# Designing a minibinder against an Acinetobacter type VI secretion protein

Target: MPISQYVAFLAFFICMTTYASESDDMDHHQKSAQEYLHNYGIAYCLSKAEHYREEAGIAMGGYFQLGQHGIDAQQHVRAYIDRQLEEHLGGYKNSPMQAYLMRCLEISYSEEYREHVADVLDHFKD

Starting binder: EEEIDKKKLEELIRQLKRVLEAIRVGGYSAQEAKNFLRSIVRYRLGDDDNEKEYKFYKEVEDRIEEIRDEDDIEDAIEEIIDIVEEEISQ

Structure prediction before any mutation:
Amino acid sequence: MPISQYVAFLAFFICMTTYASESDDMDHHQKSAQEYLHNYGIAYCLSKAEHYREEAGIAMGGYFQLGQHGIDAQQHVRAYIDRQLEEHLGGYKNSPMQAYLMRCLEISYSEEYREHVADVLDHFKD
Amino acid sequence: EEEIDKKKLEELIRQLKRVLEAIRVGGYSAQEAKNFLRSIVRYRLGDDDNEKEYKFYKEVEDRIEEIRDEDDIEDAIEEIIDIVEEEISQ
Repeated sequence: MPISQYVAFLAFFICMTTYASESDDMDHHQKSAQEYLHNYGIAYCLSKAEHYREEAGIAMGGYFQLGQHGIDAQQHVRAYIDRQLEEHLGGYKNSPMQAYLMRCLEISYSEEYREHVADVLDHFKD
Repeated sequence: EEEIDKKKLEELIRQLKRVLEAIRVGGYSAQEAKNFLRSIVRYRLGDDDNEKEYKFYKEVEDRIEEIRDEDDIEDAIEEIIDIVEEEISQ
């Protein structure tokens, strides 16, 4: 029984390739677009900090280019991030960099943000 | 002699026009736009094994780095689009 789990490790790869083949075009493109817009928003979050602004701005451009998402979708994600920073950053004042990195990471892992990005993509993709 | 892939240049123009739209409609700053231009061209430099394409993208990168804070970013981007369009016409 336990040995077949490691062989099923290879069968899992076969299932992954078959699964990817069956739904690869739509699911792959949609997952990539969601990941790119999600990461665009986190790069935007970091770009609010002067210390990160240039490098985060370059990262925003990367996800902008890869994601192909519309400007309206970007504006909605920016607005969400702005609200999150207003709510969270105002109580954090012991960091020399105003805790942007920590706050942006917390947003990136939040289910609320993931759901927001998915909703934005669905609303502006049709 | 190898020619530059016109489809890649057309895609570059499409991305440059998206940056213009981001400025005009999205309210992106000139600094954000310049960083987006850097990302767009550097991605192409990093993935290019065609020497003529590499040299052209390097010329575009140099033009992007020459954009100064006092320059009109939309005019600078339109000039770069013109350069790419002229290359397609050759």

The structures and outcomes described here are computed predictions, not measurements.

## 1. Glu21→Pro + Arg38→His

Will these mutations let the binder engage the target more strongly? No, far less strongly, by prediction. No reliable pose emerges, so the starting binder remains the current lead. Its Glu21 rests on target Ile71 and its Arg38 forms a salt bridge with target Glu54. Proline may disrupt helix 1, while histidine is shorter than arginine and mostly uncharged.

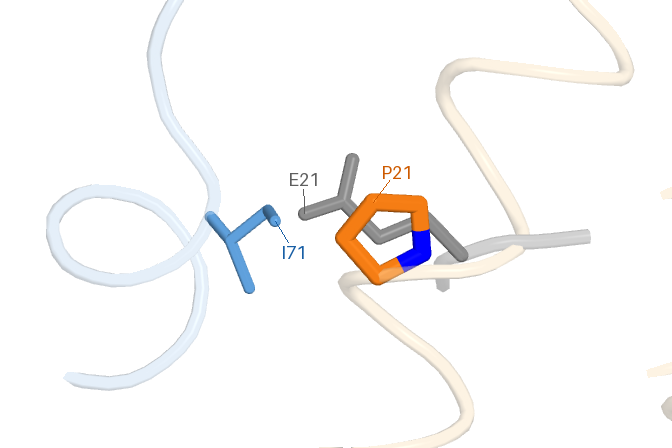
Glu21→Pro near target Ile71, with the old side chain gray, the new one orange and target residues blue. Here and below, any dashes link polar atoms that lie close in one sampled model; a bond that most other predictions lack is treated as absent in the text.

## 2. Gly26→Leu + Arg38→His

Does this pair help or harm binding? It harms predicted binding badly. Leu26, in the binder's loop, settles against target Ile71 and Gln75, which glycine only grazes. However, His38 loses the bridge to target Glu54, and binder Asn35 leaves target Gly57 and Ile58, suggesting a loosened helix 2.

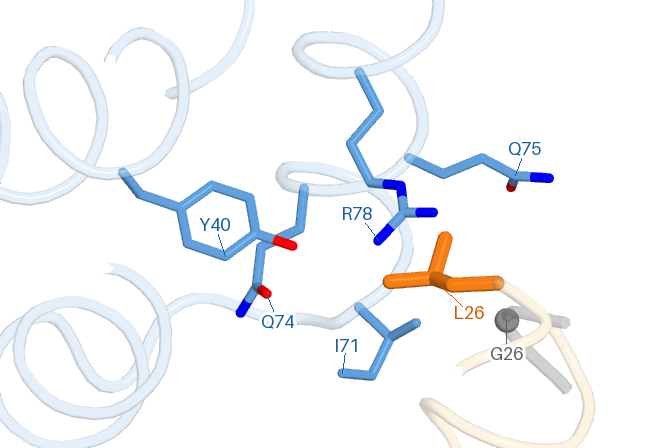
Gly26→Leu with target Ile71, Gln75 and their neighbors.

## 3. Glu11→His + Arg38→Lys

Does this variant make the association less stable? Yes, in the model. Lys38 keeps the bridge to target Glu54. In helix 1, His11 gains a hydrogen bond to target Gln68 while binder Arg14 loses its own, possibly a poor trade.

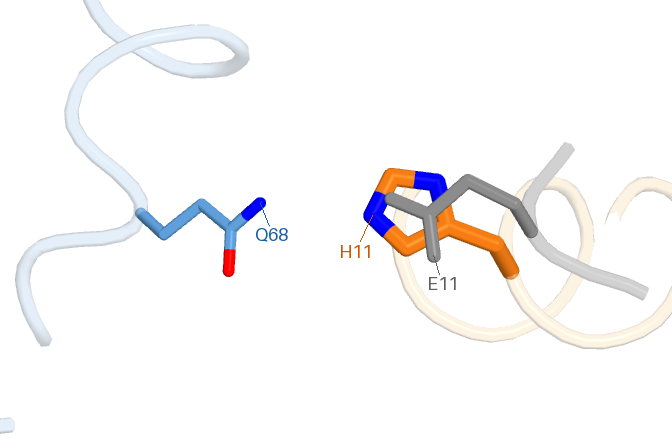
Glu11→His beside target Gln68.

## 4. Asn35→Gly + Ser39→Gly

Are these helix 2 mutations worth making? Probably not, as binding is predicted to fall. Asn35 lies against target Gly57 and Ile58; Ser39 meets target Ile58 and Gly61 and hydrogen-bonds to the Ile58 backbone. The glycines hardly reach these residues and may also weaken the helix.

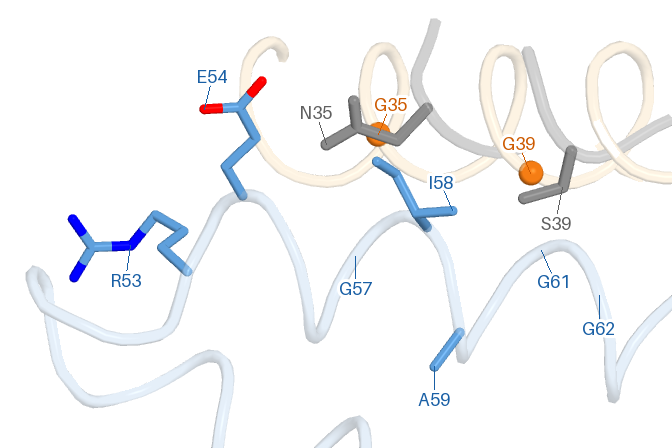
Ser39→Gly + Asn35→Gly facing target Gly57, Ile58 and Gly61.

## 5. Glu32→Ile + Ser39→Glu

Where does this variant land relative to the current lead? Far below it, with no dependable predicted pose. Isoleucine cannot replace Glu32's salt bridge to target Arg78, and Glu39 may be too large and charged to fit against target Ile58 and Gly61.

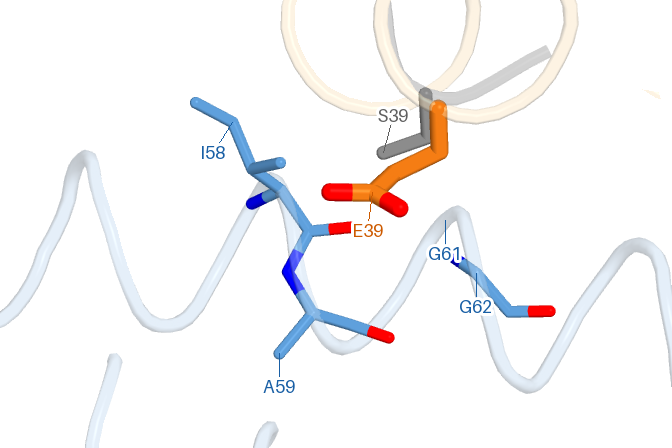
Ser39→Glu laid onto the earlier pose, near target Ile58 and Gly61.

## 6. Gln15→Leu + Phe36→Met

Is this variant worth synthesizing for tighter binding? No, it is expected to bind worse. Leu15 still touches target Gln65 but cannot hydrogen-bond to target Gln68, and binder Arg14 loses that partner too. Met36 keeps target Gly61 and Phe64 but misses Met60, perhaps covering this patch less well than a flat ring.

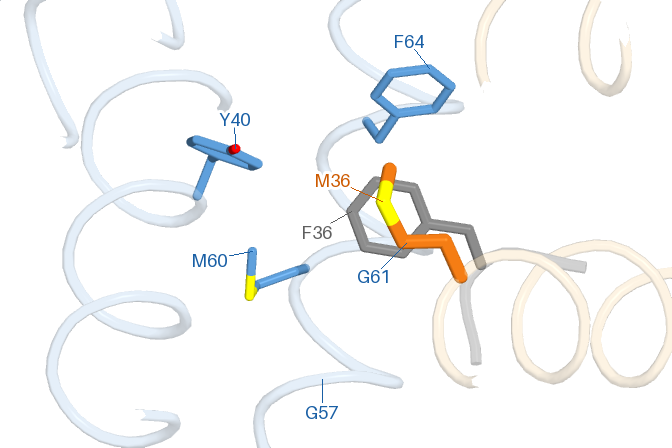
Phe36→Met against target Met60, Gly61 and Phe64.

## 7. Tyr28→Gln + Ile40→Ser

Will this pair strengthen the binder's hold? No, the predicted hold is much weaker and the pose uncertain. Binder Tyr28 hydrogen-bonds to target Tyr40 and Gln74 and leans on Arg78, while binder Ile40 contacts target Gln65. Both replacements are smaller and likely give up packing.

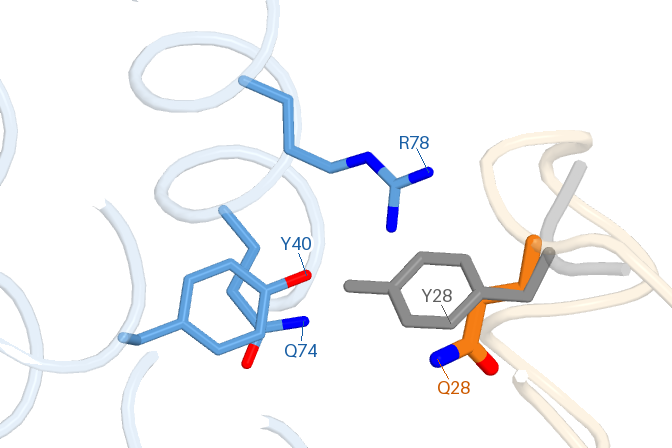
Tyr28→Gln near target Tyr40, Gln74 and Arg78.

## 8. Ala22→Ile + Tyr43→Trp

Do these mutations help or harm? They do considerable harm to modelled binding. Ile22 presses on target Phe64 and Ile71, which alanine only brushes, and Trp43 adds target Leu66 to tyrosine's Gln65 contact. Yet binder Gln15 loses its hydrogen bond and binder Asn35 its packing, so the bulk may prop the surfaces apart.

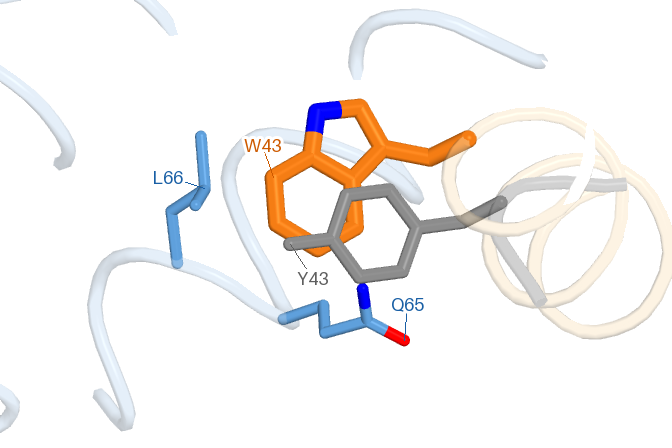
Tyr43→Trp beside target Gln65 and Leu66.

## 9. Gly27→Leu + Asn35→Phe

Is the complex less stable with this pair? No, it is predicted to be more stable, and this variant becomes the current lead. Where glycine has no lasting contact, Leu27 reaches from the loop to target Ile71, Gln74, Gln75 and Arg78, and its backbone hydrogen-bonds to Arg78. Phe35 keeps target Gly57 and Ile58 and adds Arg53 and Glu54. Both plausibly cover unused surface, though their contributions cannot be separated.

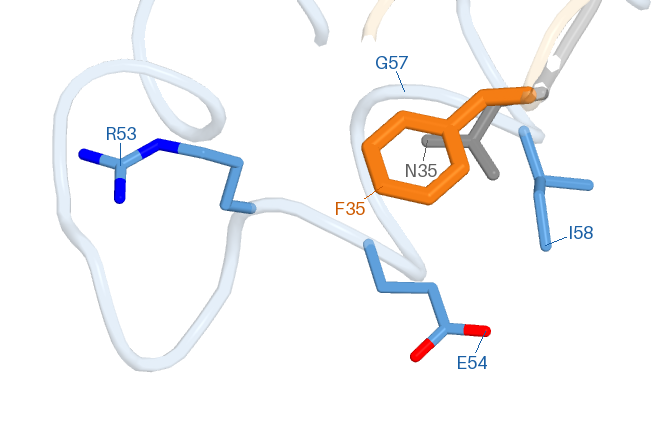
Asn35→Phe over target Arg53, Glu54, Gly57 and Ile58.

## 10. Phe36→Trp + Ser39→Ile

Is this pair worth pursuing? Probably not: predicted binding drops steeply and no trustworthy pose remains. Both original residues lie against target Gly61. Glycine lets helices approach closely, which may leave no room for these larger side chains.

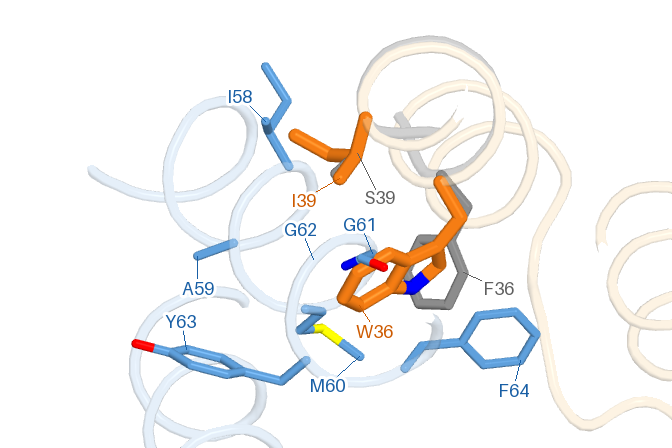
Phe36→Trp + Ser39→Ile laid onto the earlier pose, around target Ile58, Gly61 and Phe64.

## 11. Arg14→Leu + Arg18→Leu

How does this variant compare with the current lead? It falls far below in predicted binding. Leu14 loses the hydrogen bond to target Gln68. Leu18 still touches target Phe64, but cannot reproduce arginine's hydrogen bonds to the backbone of target Phe64 and His69. Binder Tyr28 also loses its bond to target Tyr40. Helix 1 seems to need polar anchoring here.

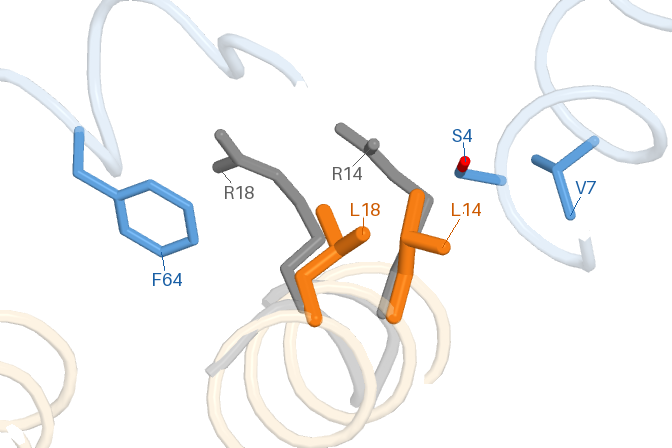
Arg18→Leu + Arg14→Leu with target Ser4, Val7 and Phe64, the old binder laid onto the new pose.

## 12. Arg38→His + Ile40→Arg

Does this variant merit synthesis for tighter binding? No, it probably binds far worse, and the model cannot place it reliably. Histidine again replaces the partner of target Glu54, while a long, charged arginine may crowd target Gln65, where binder Ile40 fits.

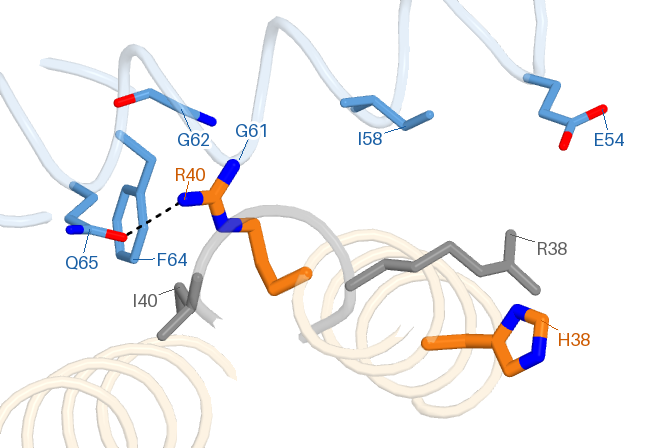
Ile40→Arg + Arg38→His near target Glu54 and Gln65.

## 13. Leu27→Val + Arg42→Met

Will the binder engage more strongly with these mutations? No, about as strongly by prediction, and the current lead stays. Val27 loses target Gln74 but keeps leucine's other contacts. In helix 2, Met42 rests on target Ile58, which arginine scarcely reaches. The small loss and gain may cancel.

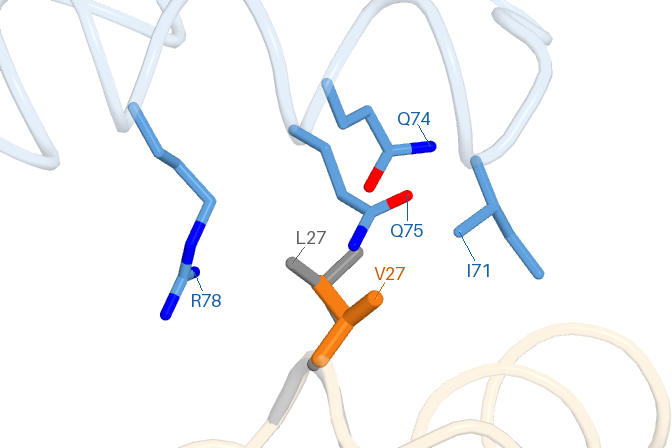
Leu27→Val against target Ile71, Gln74, Gln75 and Arg78.

## 14. Arg18→Ala + Tyr28→Glu

Is this pair helpful or harmful? It is very harmful to predicted binding. Ala18 forfeits arginine's bonds to the target backbone. Glu28 bridges to target Arg78 and hydrogen-bonds to Gln75, but loses tyrosine's hold on target Tyr40, Phe64 and Gln74. The binder shifts, suggesting that the original residues help set its position.

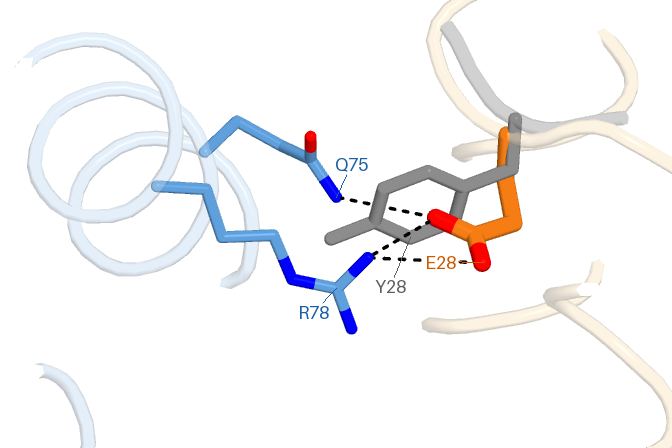
Tyr28→Glu near target Gln75 and Arg78, the old binder laid onto the new pose.

## 15. Gln31→Glu + Ser39→Ala

Do these mutations destabilize the association? No, computed stability rises, and this variant becomes the current lead. In helix 2, Glu31 has less contact with target Arg53 than glutamine does, though their opposite charges may attract. Ala39 gives up serine's hydrogen bonds to the backbone of target Ile58 and Gly62 but stays against Ile58 and Gly61. The contacts alone do not explain the gain; alanine's small size and preference for helices may contribute.

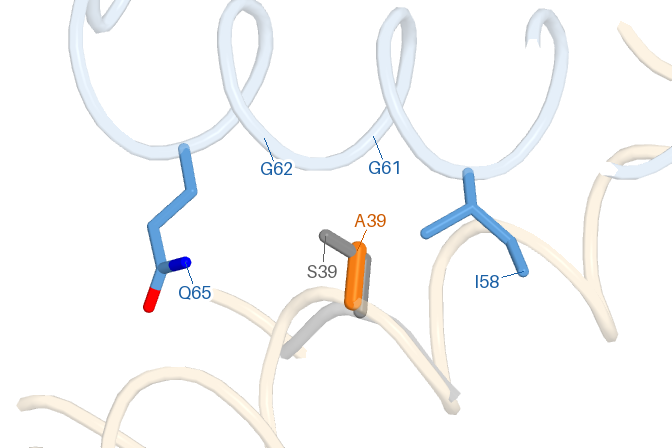
Ser39→Ala facing target Ile58, Gly61, Gly62 and Gln65.

## 16. Arg14→Lys + Arg38→Lys

Are these swaps worthwhile? Not for binding, where no real change is expected, so the current lead stands. Lys14 keeps the hydrogen bond to target Gln68 and Lys38 the bridge to target Glu54. A long, positive side chain appears sufficient at both sites.

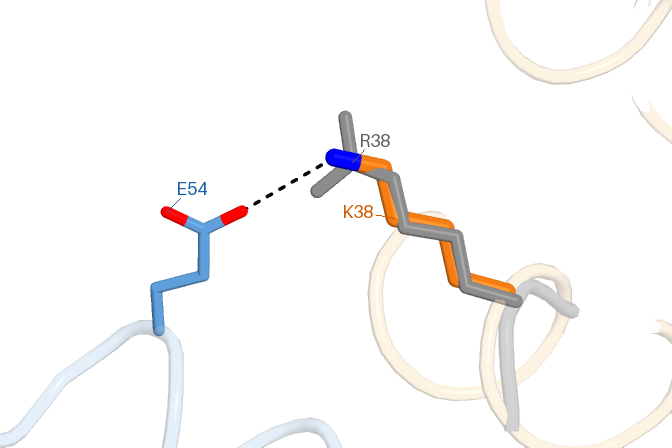
Arg38→Lys beside target Glu54.

## 17. Glu32→Ser + Ala39→Tyr

Where does this variant stand against the current lead? Far below it, without a credible predicted pose. Serine cannot form Glu32's salt bridge with target Arg78, and tyrosine probably overfills alanine's space against target Ile58 and Gly61.

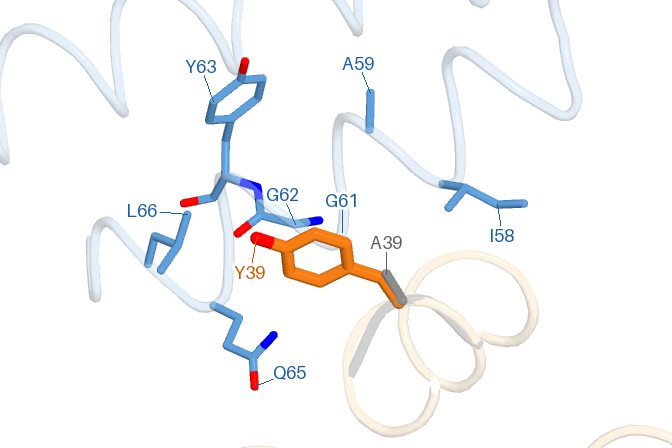
Ala39→Tyr laid onto the earlier pose, near target Ile58, Gly61 and Gly62.

## What this target wants

The best design overall is variant 15, which carries Gly27→Leu + Gln31→Glu + Asn35→Phe + Ser39→Ala and is predicted to bind better than the starting binder.

Final binder: EEEIDKKKLEELIRQLKRVLEAIRVGLYSAEEAKFFLRAIVRYRLGDDDNEKEYKFYKEVEDRIEEIRDEDDIEDAIEEIIDIVEEEISQ

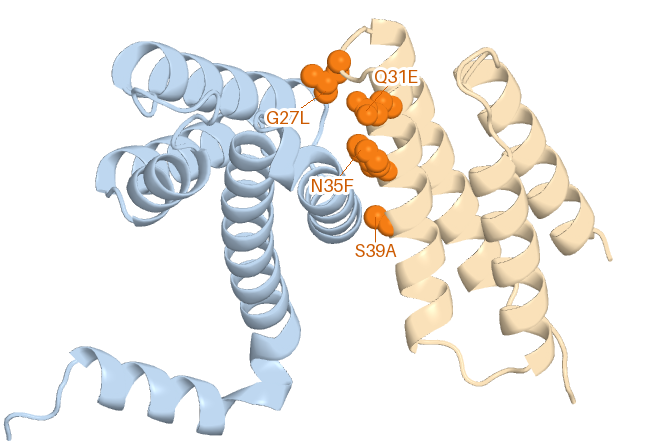
The final complex, with the target pale blue, the binder pale orange and side chains that differ from the start as orange spheres.

Because the mutations come in pairs, each position's preference is an inference. Along binder helix 2, the predictions favor Phe35 and Phe36 covering the target helix from Arg53 to Phe64, with a small Ala39 against Ile58 and Gly61. Binder Ile40, Tyr43 and Arg44 meet target Gln65. Charges flank the patch: binder Glu32 pairs with target Arg78, and arginine or lysine at binder position 38 with target Glu54.

In the binder's loop, they favor leucine or valine at 27 against target Ile71, Gln75 and Arg78, and Tyr28 bonding to target Tyr40 and Gln74. In helix 1, they favor Arg18 reaching the target backbone, with Gln15 and arginine or lysine at 14 bonding to target Gln68.

The predictions disfavor variants with bulky residues at binder position 39, histidine at 38, proline within helix 1, or replacements for Arg18, Tyr28, Glu32, Phe36 or Ile40. They also warn against added contacts that come at the cost of existing ones.